# Minibinder swaps against a clostridial ESAT-6-like protein

Target, an ESAT-6-like protein from Clostridia: MKFRINYSKVMSQADEISDQASQLASQIQKLQQMEQDCRSIWKGEAAEAFLAKLVALRSEMSQTRSQMSTLANTIRTCAKRIQREDEEAAEKAASLAASLGASLGR

Starting binder: MSKKRFEAASKQFDKAVDTWKTQVKQLIKRTMKAIEKEIEGDDDDDDDDTFEQVQKKASKKLDKINKNFFKRLDKALDEALDDDDDDDDD

All structures and effects on binding described here were predicted by a model, not measured in a laboratory.

## Lys25→Glu and Asn66→Ala

Binder Lys25 grazed target Gln67, and Asn66 grazed target Gln20 and Met68. Predicted affinity was lower, so the starting design stayed. The mutant could not be placed reliably, and such faint contacts did not explain the loss.

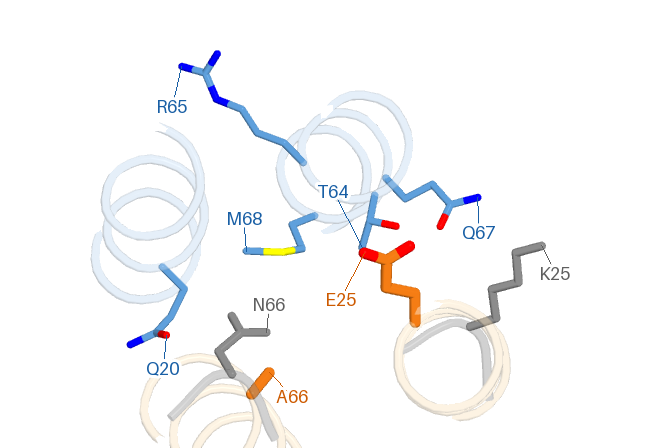
Asn66→Ala and Lys25→Glu on the earlier pose, with old side chains gray, new ones orange and target residues, including Gln20, Gln67 and Met68, blue. The close-ups each come from a single predicted structure, whose polar contacts are dashed; a bond that most other predictions lack is treated as absent in the text.

## Ser2→Tyr and Phe70→Ser

Binder Ser2 had no lasting contact, while Phe70 rested on target Leu24 and Gln27. Predicted affinity hardly moved, and neither swap was kept. Tyr2 stayed free, and Ser70 hydrogen-bonded to target Gln27, perhaps offsetting the lost packing.

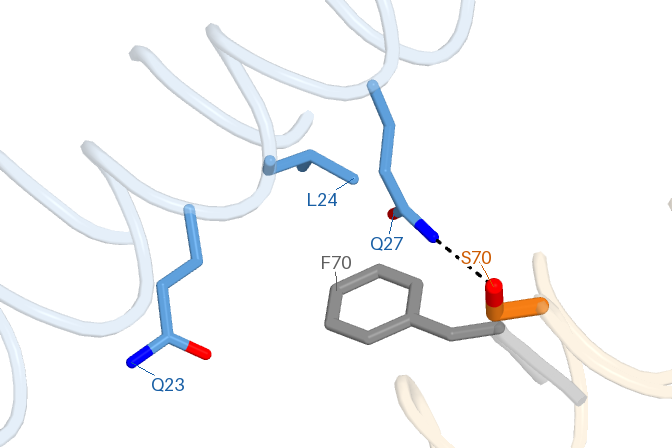
Phe70→Ser beside target Gln23, Leu24 and Gln27.

## Ile39→Gln and Leu62→Phe

Binder Ile39 lay against target Cys78 and Ile82, and Leu62 against target Gln20 and Met68. Predicted affinity was higher, making this the best design so far.

Gln39 touched target Cys78 and Arg81, hydrogen-bonding to the arginine through its own backbone. Phe62 reached target Ile17, Met68 and Leu71, and binder Gln55 gained a hydrogen bond to target Gln13. The larger aromatic side chain plausibly filled a hydrophobic patch better, though neither swap was tested alone.

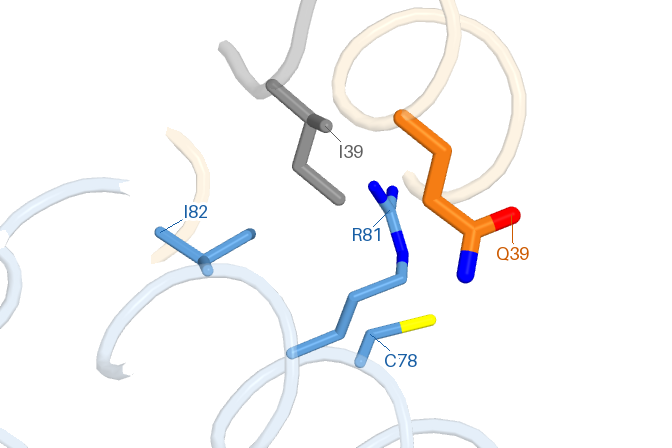
Ile39→Gln beside target Cys78, Arg81 and Ile82.

## Met32→Gly and Phe70→Leu

Binder Met32 covered target Leu71 and Thr74, and Phe70 covered target Leu24 and Gln27. The mutant had far lower predicted affinity and was dropped. No dependable pose emerged. Glycine may have both removed packing and loosened the first helix.

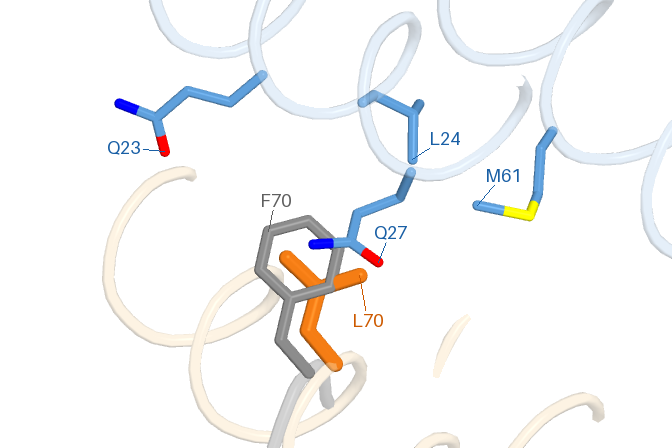
Phe70→Leu near target Leu24, Gln27 and Met61.

## Phe51→Tyr and Glu52→His

Binder Phe51 sat among target Ile5, Val10, Ile75, Cys78 and Ala79. Glu52 touched target Val10 and hydrogen-bonded to the backbone of target Asn6. Predicted affinity came out far lower, and both swaps were discarded. The binding mode was uncertain, but a hydroxyl may have been costly in so nonpolar a pocket.

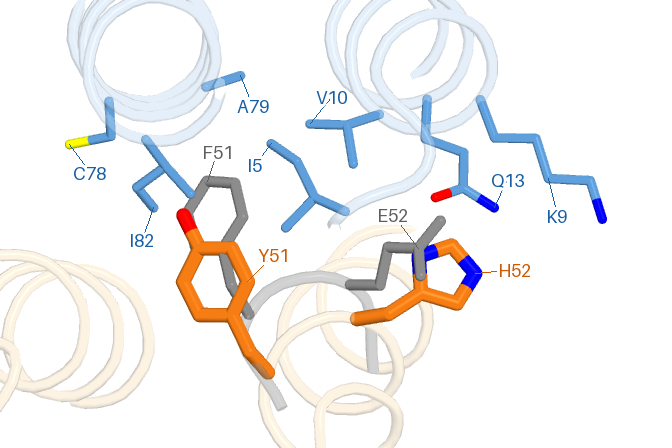
Phe51→Tyr and Glu52→His on the earlier pose, near target Ile5, Val10 and Cys78.

## Ser59→Asn and Asn66→Lys

In the best design so far, Ser59 hydrogen-bonded to target Glu16, and Asn66 to target Gln20. Swapping both gave far lower predicted affinity, so neither change stayed. The mutant lacked a reliable pose; longer side chains might have disrupted those bonds.

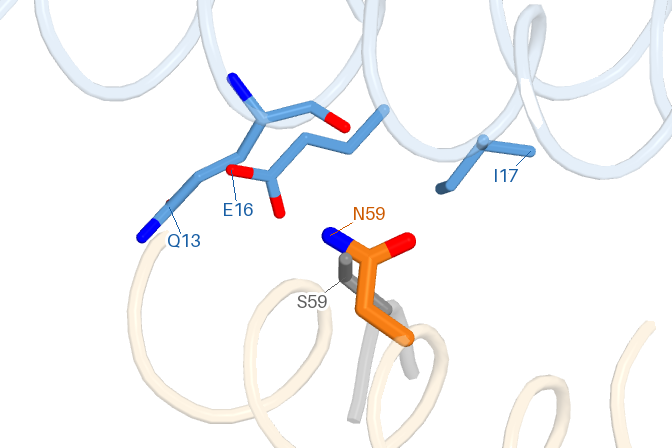
Ser59→Asn on the earlier pose, near target Gln13, Glu16 and Ile17.

## Asn66→Arg

This swap changed only binder Asn66, a hydrogen-bond partner of target Gln20. Predicted affinity was far lower, and asparagine was retained. No trustworthy complex emerged. Together with the lysine mutant, this suggested that the site tolerated long, positive side chains poorly.

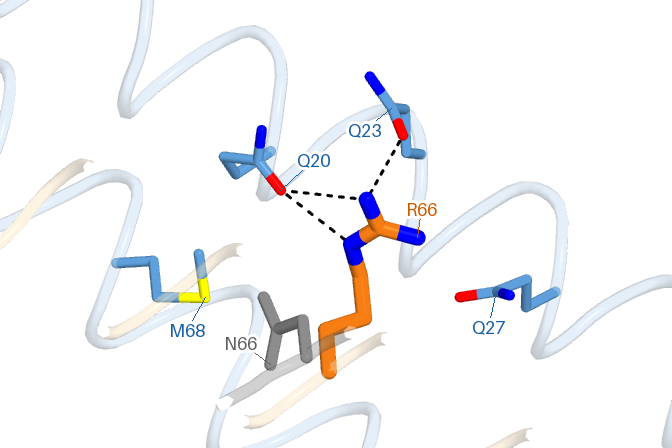
Asn66→Arg near target Gln20, Gln23, Gln27 and Met68.

## Phe6→Lys and Ile35→Lys

Binder Phe6 nestled against target Trp42, Ala46 and Phe50, and Ile35 against target Ile75 and Cys78. With far lower predicted affinity, the pair was set aside. Its placement was unresolved, but burying charge in either hydrophobic patch was probably unfavorable.

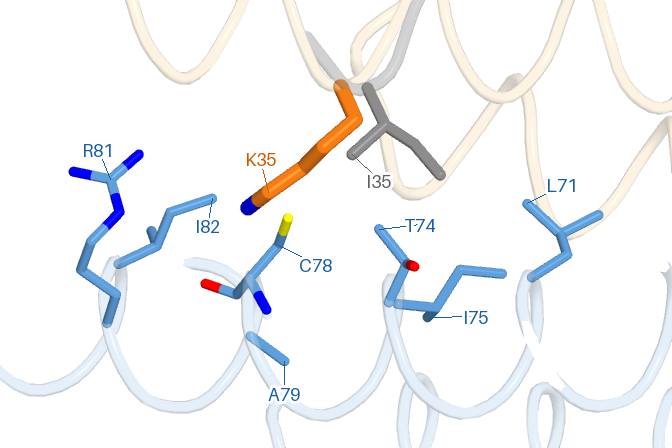
Ile35→Lys on the earlier pose, near target Thr74, Ile75 and Cys78.

## Phe6→Asn and Ser59→Asp

These swaps replaced the binder's ring against target Trp42, Ala46 and Phe50 and its serine bonded to target Glu16. Predicted affinity was again far lower, and neither was adopted. No pose was convincing. Lost aromatic packing or repulsion between aspartate and the target glutamate could have been responsible.

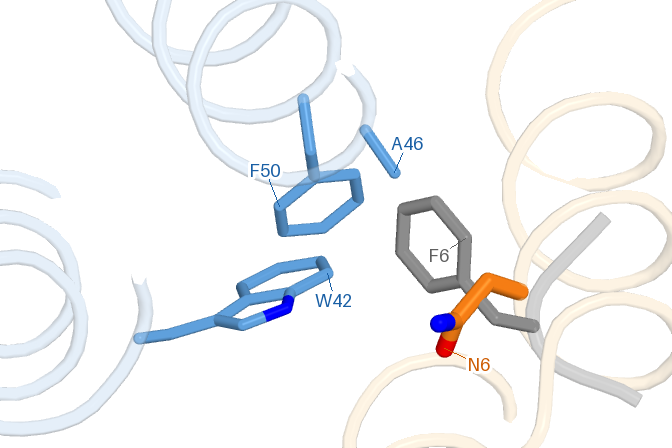
Phe6→Asn on the earlier pose, near target Trp42, Ala46 and Phe50.

## Gln39→Ala and Asp45→Glu

Binder Gln39 contacted target Cys78 and Arg81, whereas Asp45, in a binder loop, had no regular partner. The mutant showed higher predicted affinity and became the best design so far.

Ala39 touched only target Cys78, Glu45 remained free, and binder Gln55 lost its bond to target Gln13. The contacts did not explain the gain, but they suggested that the hydrogen bonds acquired earlier were dispensable.

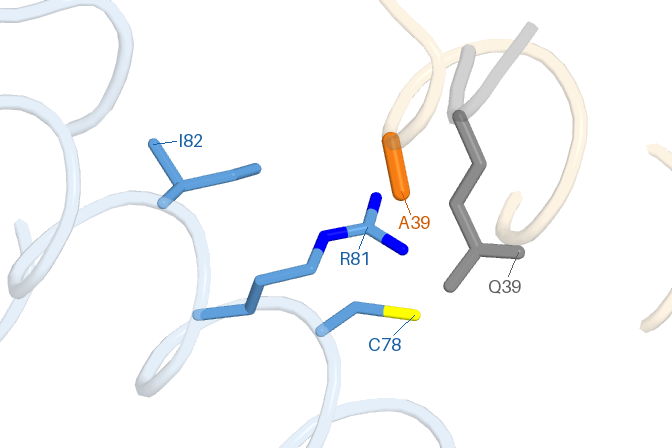
Gln39→Ala beside target Cys78, Arg81 and Ile82.

## Ser59→Pro

Ser59, in the binder's second helix, hydrogen-bonded to target Glu16. Proline gave higher predicted affinity and was carried forward.

Pro59 pressed against target Gln13, Glu16 and Ile17. Binder Phe6, Ala9 and Ser10 gained contacts with target Ala47, Phe50 and Lys53, respectively. Meanwhile, binder Ile28 left target Gln67, and binder Glu52 left target Asn6 and Val10. Proline usually strains a helix, but here its compact ring may have fitted the surface and subtly reseated the binder.

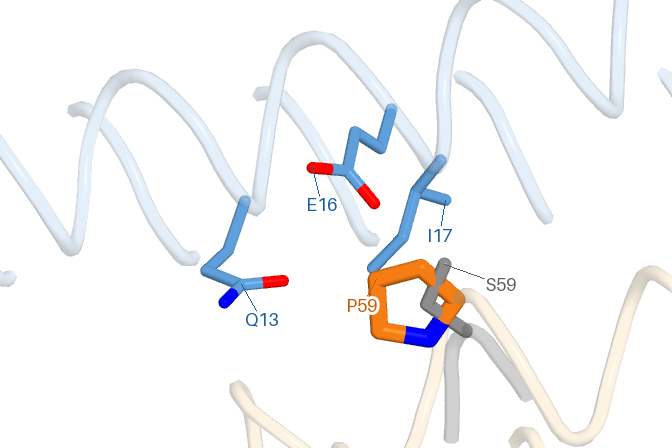
Ser59→Pro beside target Gln13, Glu16 and Ile17.

## Pro59→Tyr and Asp63→Asn

Binder Pro59 met target Gln13, Glu16 and Ile17, while Asp63 touched and hydrogen-bonded to target Gln20. Far lower predicted affinity ruled the mutant out. It could not be positioned with confidence; tyrosine may have been too bulky, or asparagine a poorer partner for the glutamine.

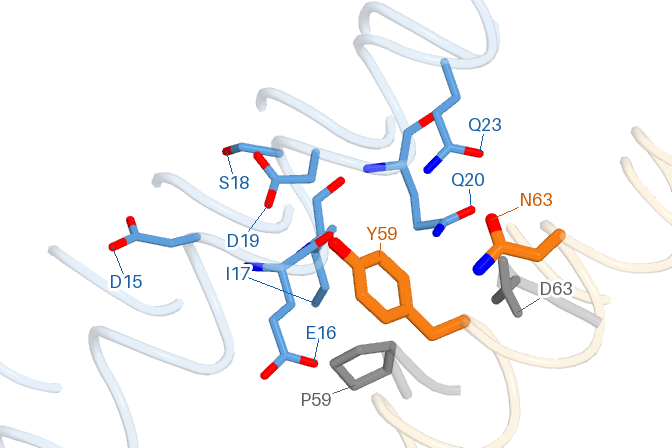
Pro59→Tyr and Asp63→Asn on the earlier pose, near target Glu16, Ile17 and Gln20.

## Phe13→Arg and Lys25→Arg

Binder Phe13 lay among target Phe50, Lys53, Leu54 and Leu57, while binder Lys25 had no persistent contact. Predicted affinity was far lower than for the best design so far, which stood.

The pose shifted, and Arg25 stayed unengaged. Arg13 hydrogen-bonded to the backbone of target Phe50 but lost target Leu57 and sat near target Lys53. Like-charge repulsion and poorer hydrophobic packing probably outweighed the new bond.

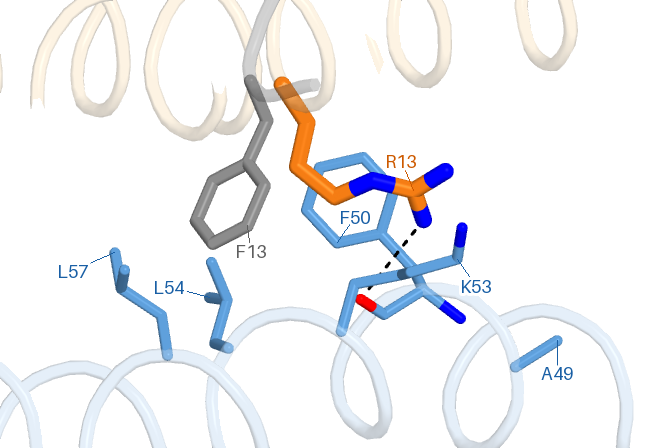
Phe13→Arg among target Phe50, Lys53, Leu54 and Leu57.

## Met32→Gln

Binder Met32 leaned on target Leu71 and Thr74. The swap left predicted affinity essentially unchanged and was not kept. Gln32 only brushed target Leu71, suggesting that methionine's packing mattered little.

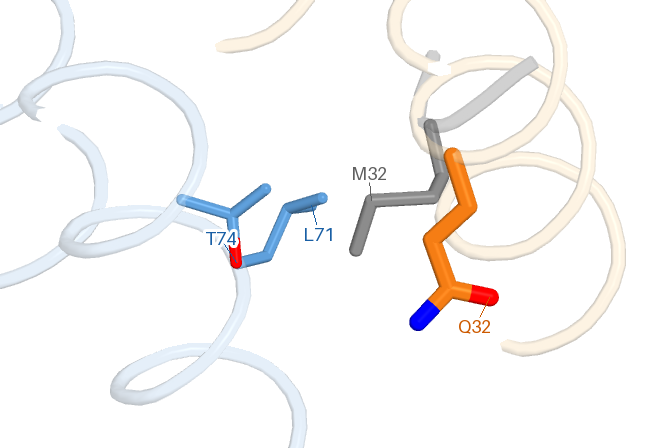
Met32→Gln beside target Leu71 and Thr74.

## Lys3→Arg and Phe62→Leu

Binder Lys3 skimmed target Ala46, and Phe62 spanned target Ile17, Gln20, Met68 and Leu71. Lower predicted affinity left the best design so far in place. Arg3 found no stable partner, and Leu62 lost target Ile17 and Leu71. This again pointed to the ring's value, though binder Phe6, Ala9 and Ser10 also lost their recently gained contacts.

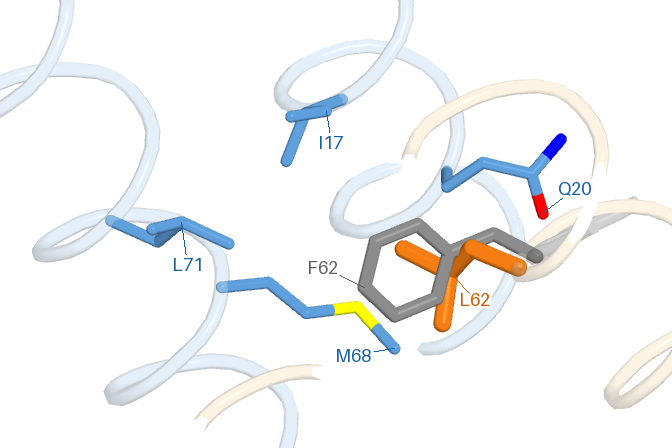
Phe62→Leu among target Ile17, Gln20, Met68 and Leu71.

## Lys21→Ala and Ile35→Leu

Binder Lys21 formed a salt bridge with target Glu60, and Ile35 touched target Thr74, Ile75 and Cys78. Predicted affinity proved far lower, and both swaps were dropped. Leu35 kept the same partners, while Ala21 scarcely reached the glutamate. The lost salt bridge was the likelier cause, although leucine's different shape could have contributed.

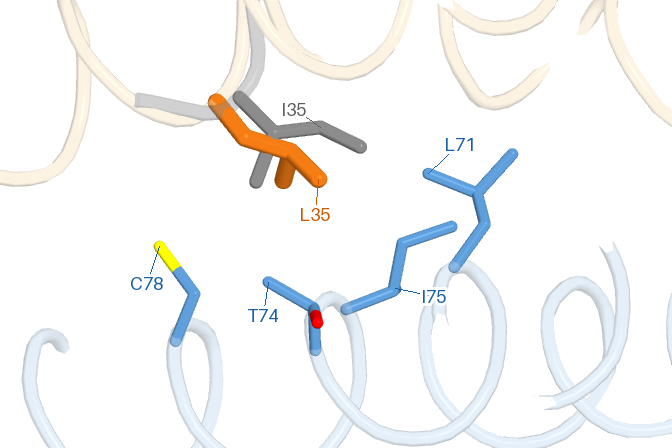
Ile35→Leu beside target Thr74, Ile75 and Cys78.

## Met32→Gly and Phe69→Met

Binder Met32 contacted target Leu71 and Thr74, and Phe69 contacted target Leu57 and Met61. This mutant's predicted affinity was far lower, and it was discarded. No credible pose emerged. Since glutamine had been tolerated at position 32, helix destabilization by glycine could explain both glycine mutants, but each also lost a phenylalanine.

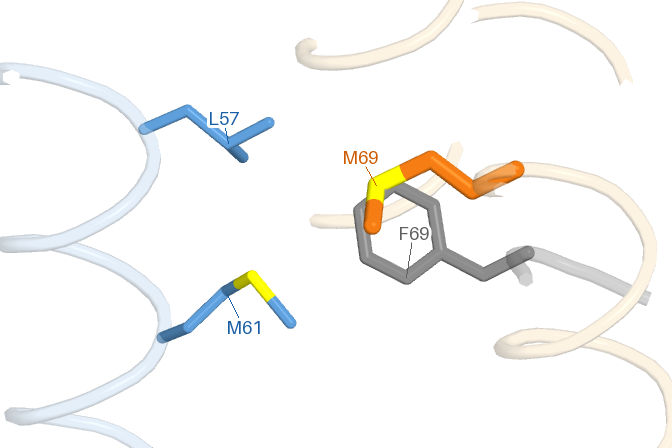
Phe69→Met beside target Leu57 and Met61.

## The final design

The best design overall was the Ser59→Pro mutant, which differed from the start by Ile39→Ala, Asp45→Glu, Ser59→Pro and Leu62→Phe. Its predicted affinity was far higher than the starting binder's, and its interface was modelled with confidence.

Final binder: MSKKRFEAASKQFDKAVDTWKTQVKQLIKRTMKAIEKEAEGDDDEDDDDTFEQVQKKAPKKFDKINKNFFKRLDKALDEALDDDDDDDDD

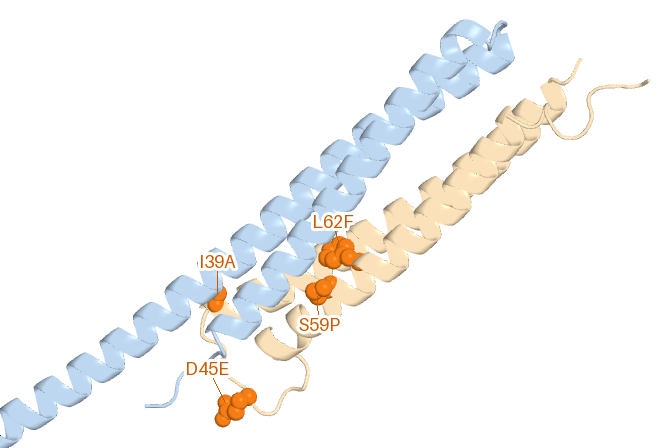
The final complex, with the target pale blue, the binder pale orange and side chains that differ from the start as orange spheres.

## What the target wanted from a binder

The predictions favored two helices presenting a long hydrophobic face. Binder Phe6 and Phe13 covered the area around target Trp42, Phe50 and Leu57, binder Phe62 bridged target Ile17, Met68 and Leu71, and binder Ile35 and Phe51 met target Ile75 and Cys78. Binder Trp20, Phe69, Leu73 and Leu77 extended that face, though only Phe69 was ever swapped.

The favored polar residues were binder Lys21 opposite target Glu60, Asp63 opposite target Gln20, and asparagine at binder position 66. Compact proline suited position 59 and alanine sufficed at 39, while 32 tolerated glutamine and 70 tolerated serine.

The predictions disfavored charged or polar replacements at binder positions 6, 13, 35 and 51, long positive side chains at 66, tyrosine at 59 and glycine at 32. Most of these lessons came from paired swaps; only the gain with Pro59, the loss with Arg66 and the neutrality of Gln32 were isolated.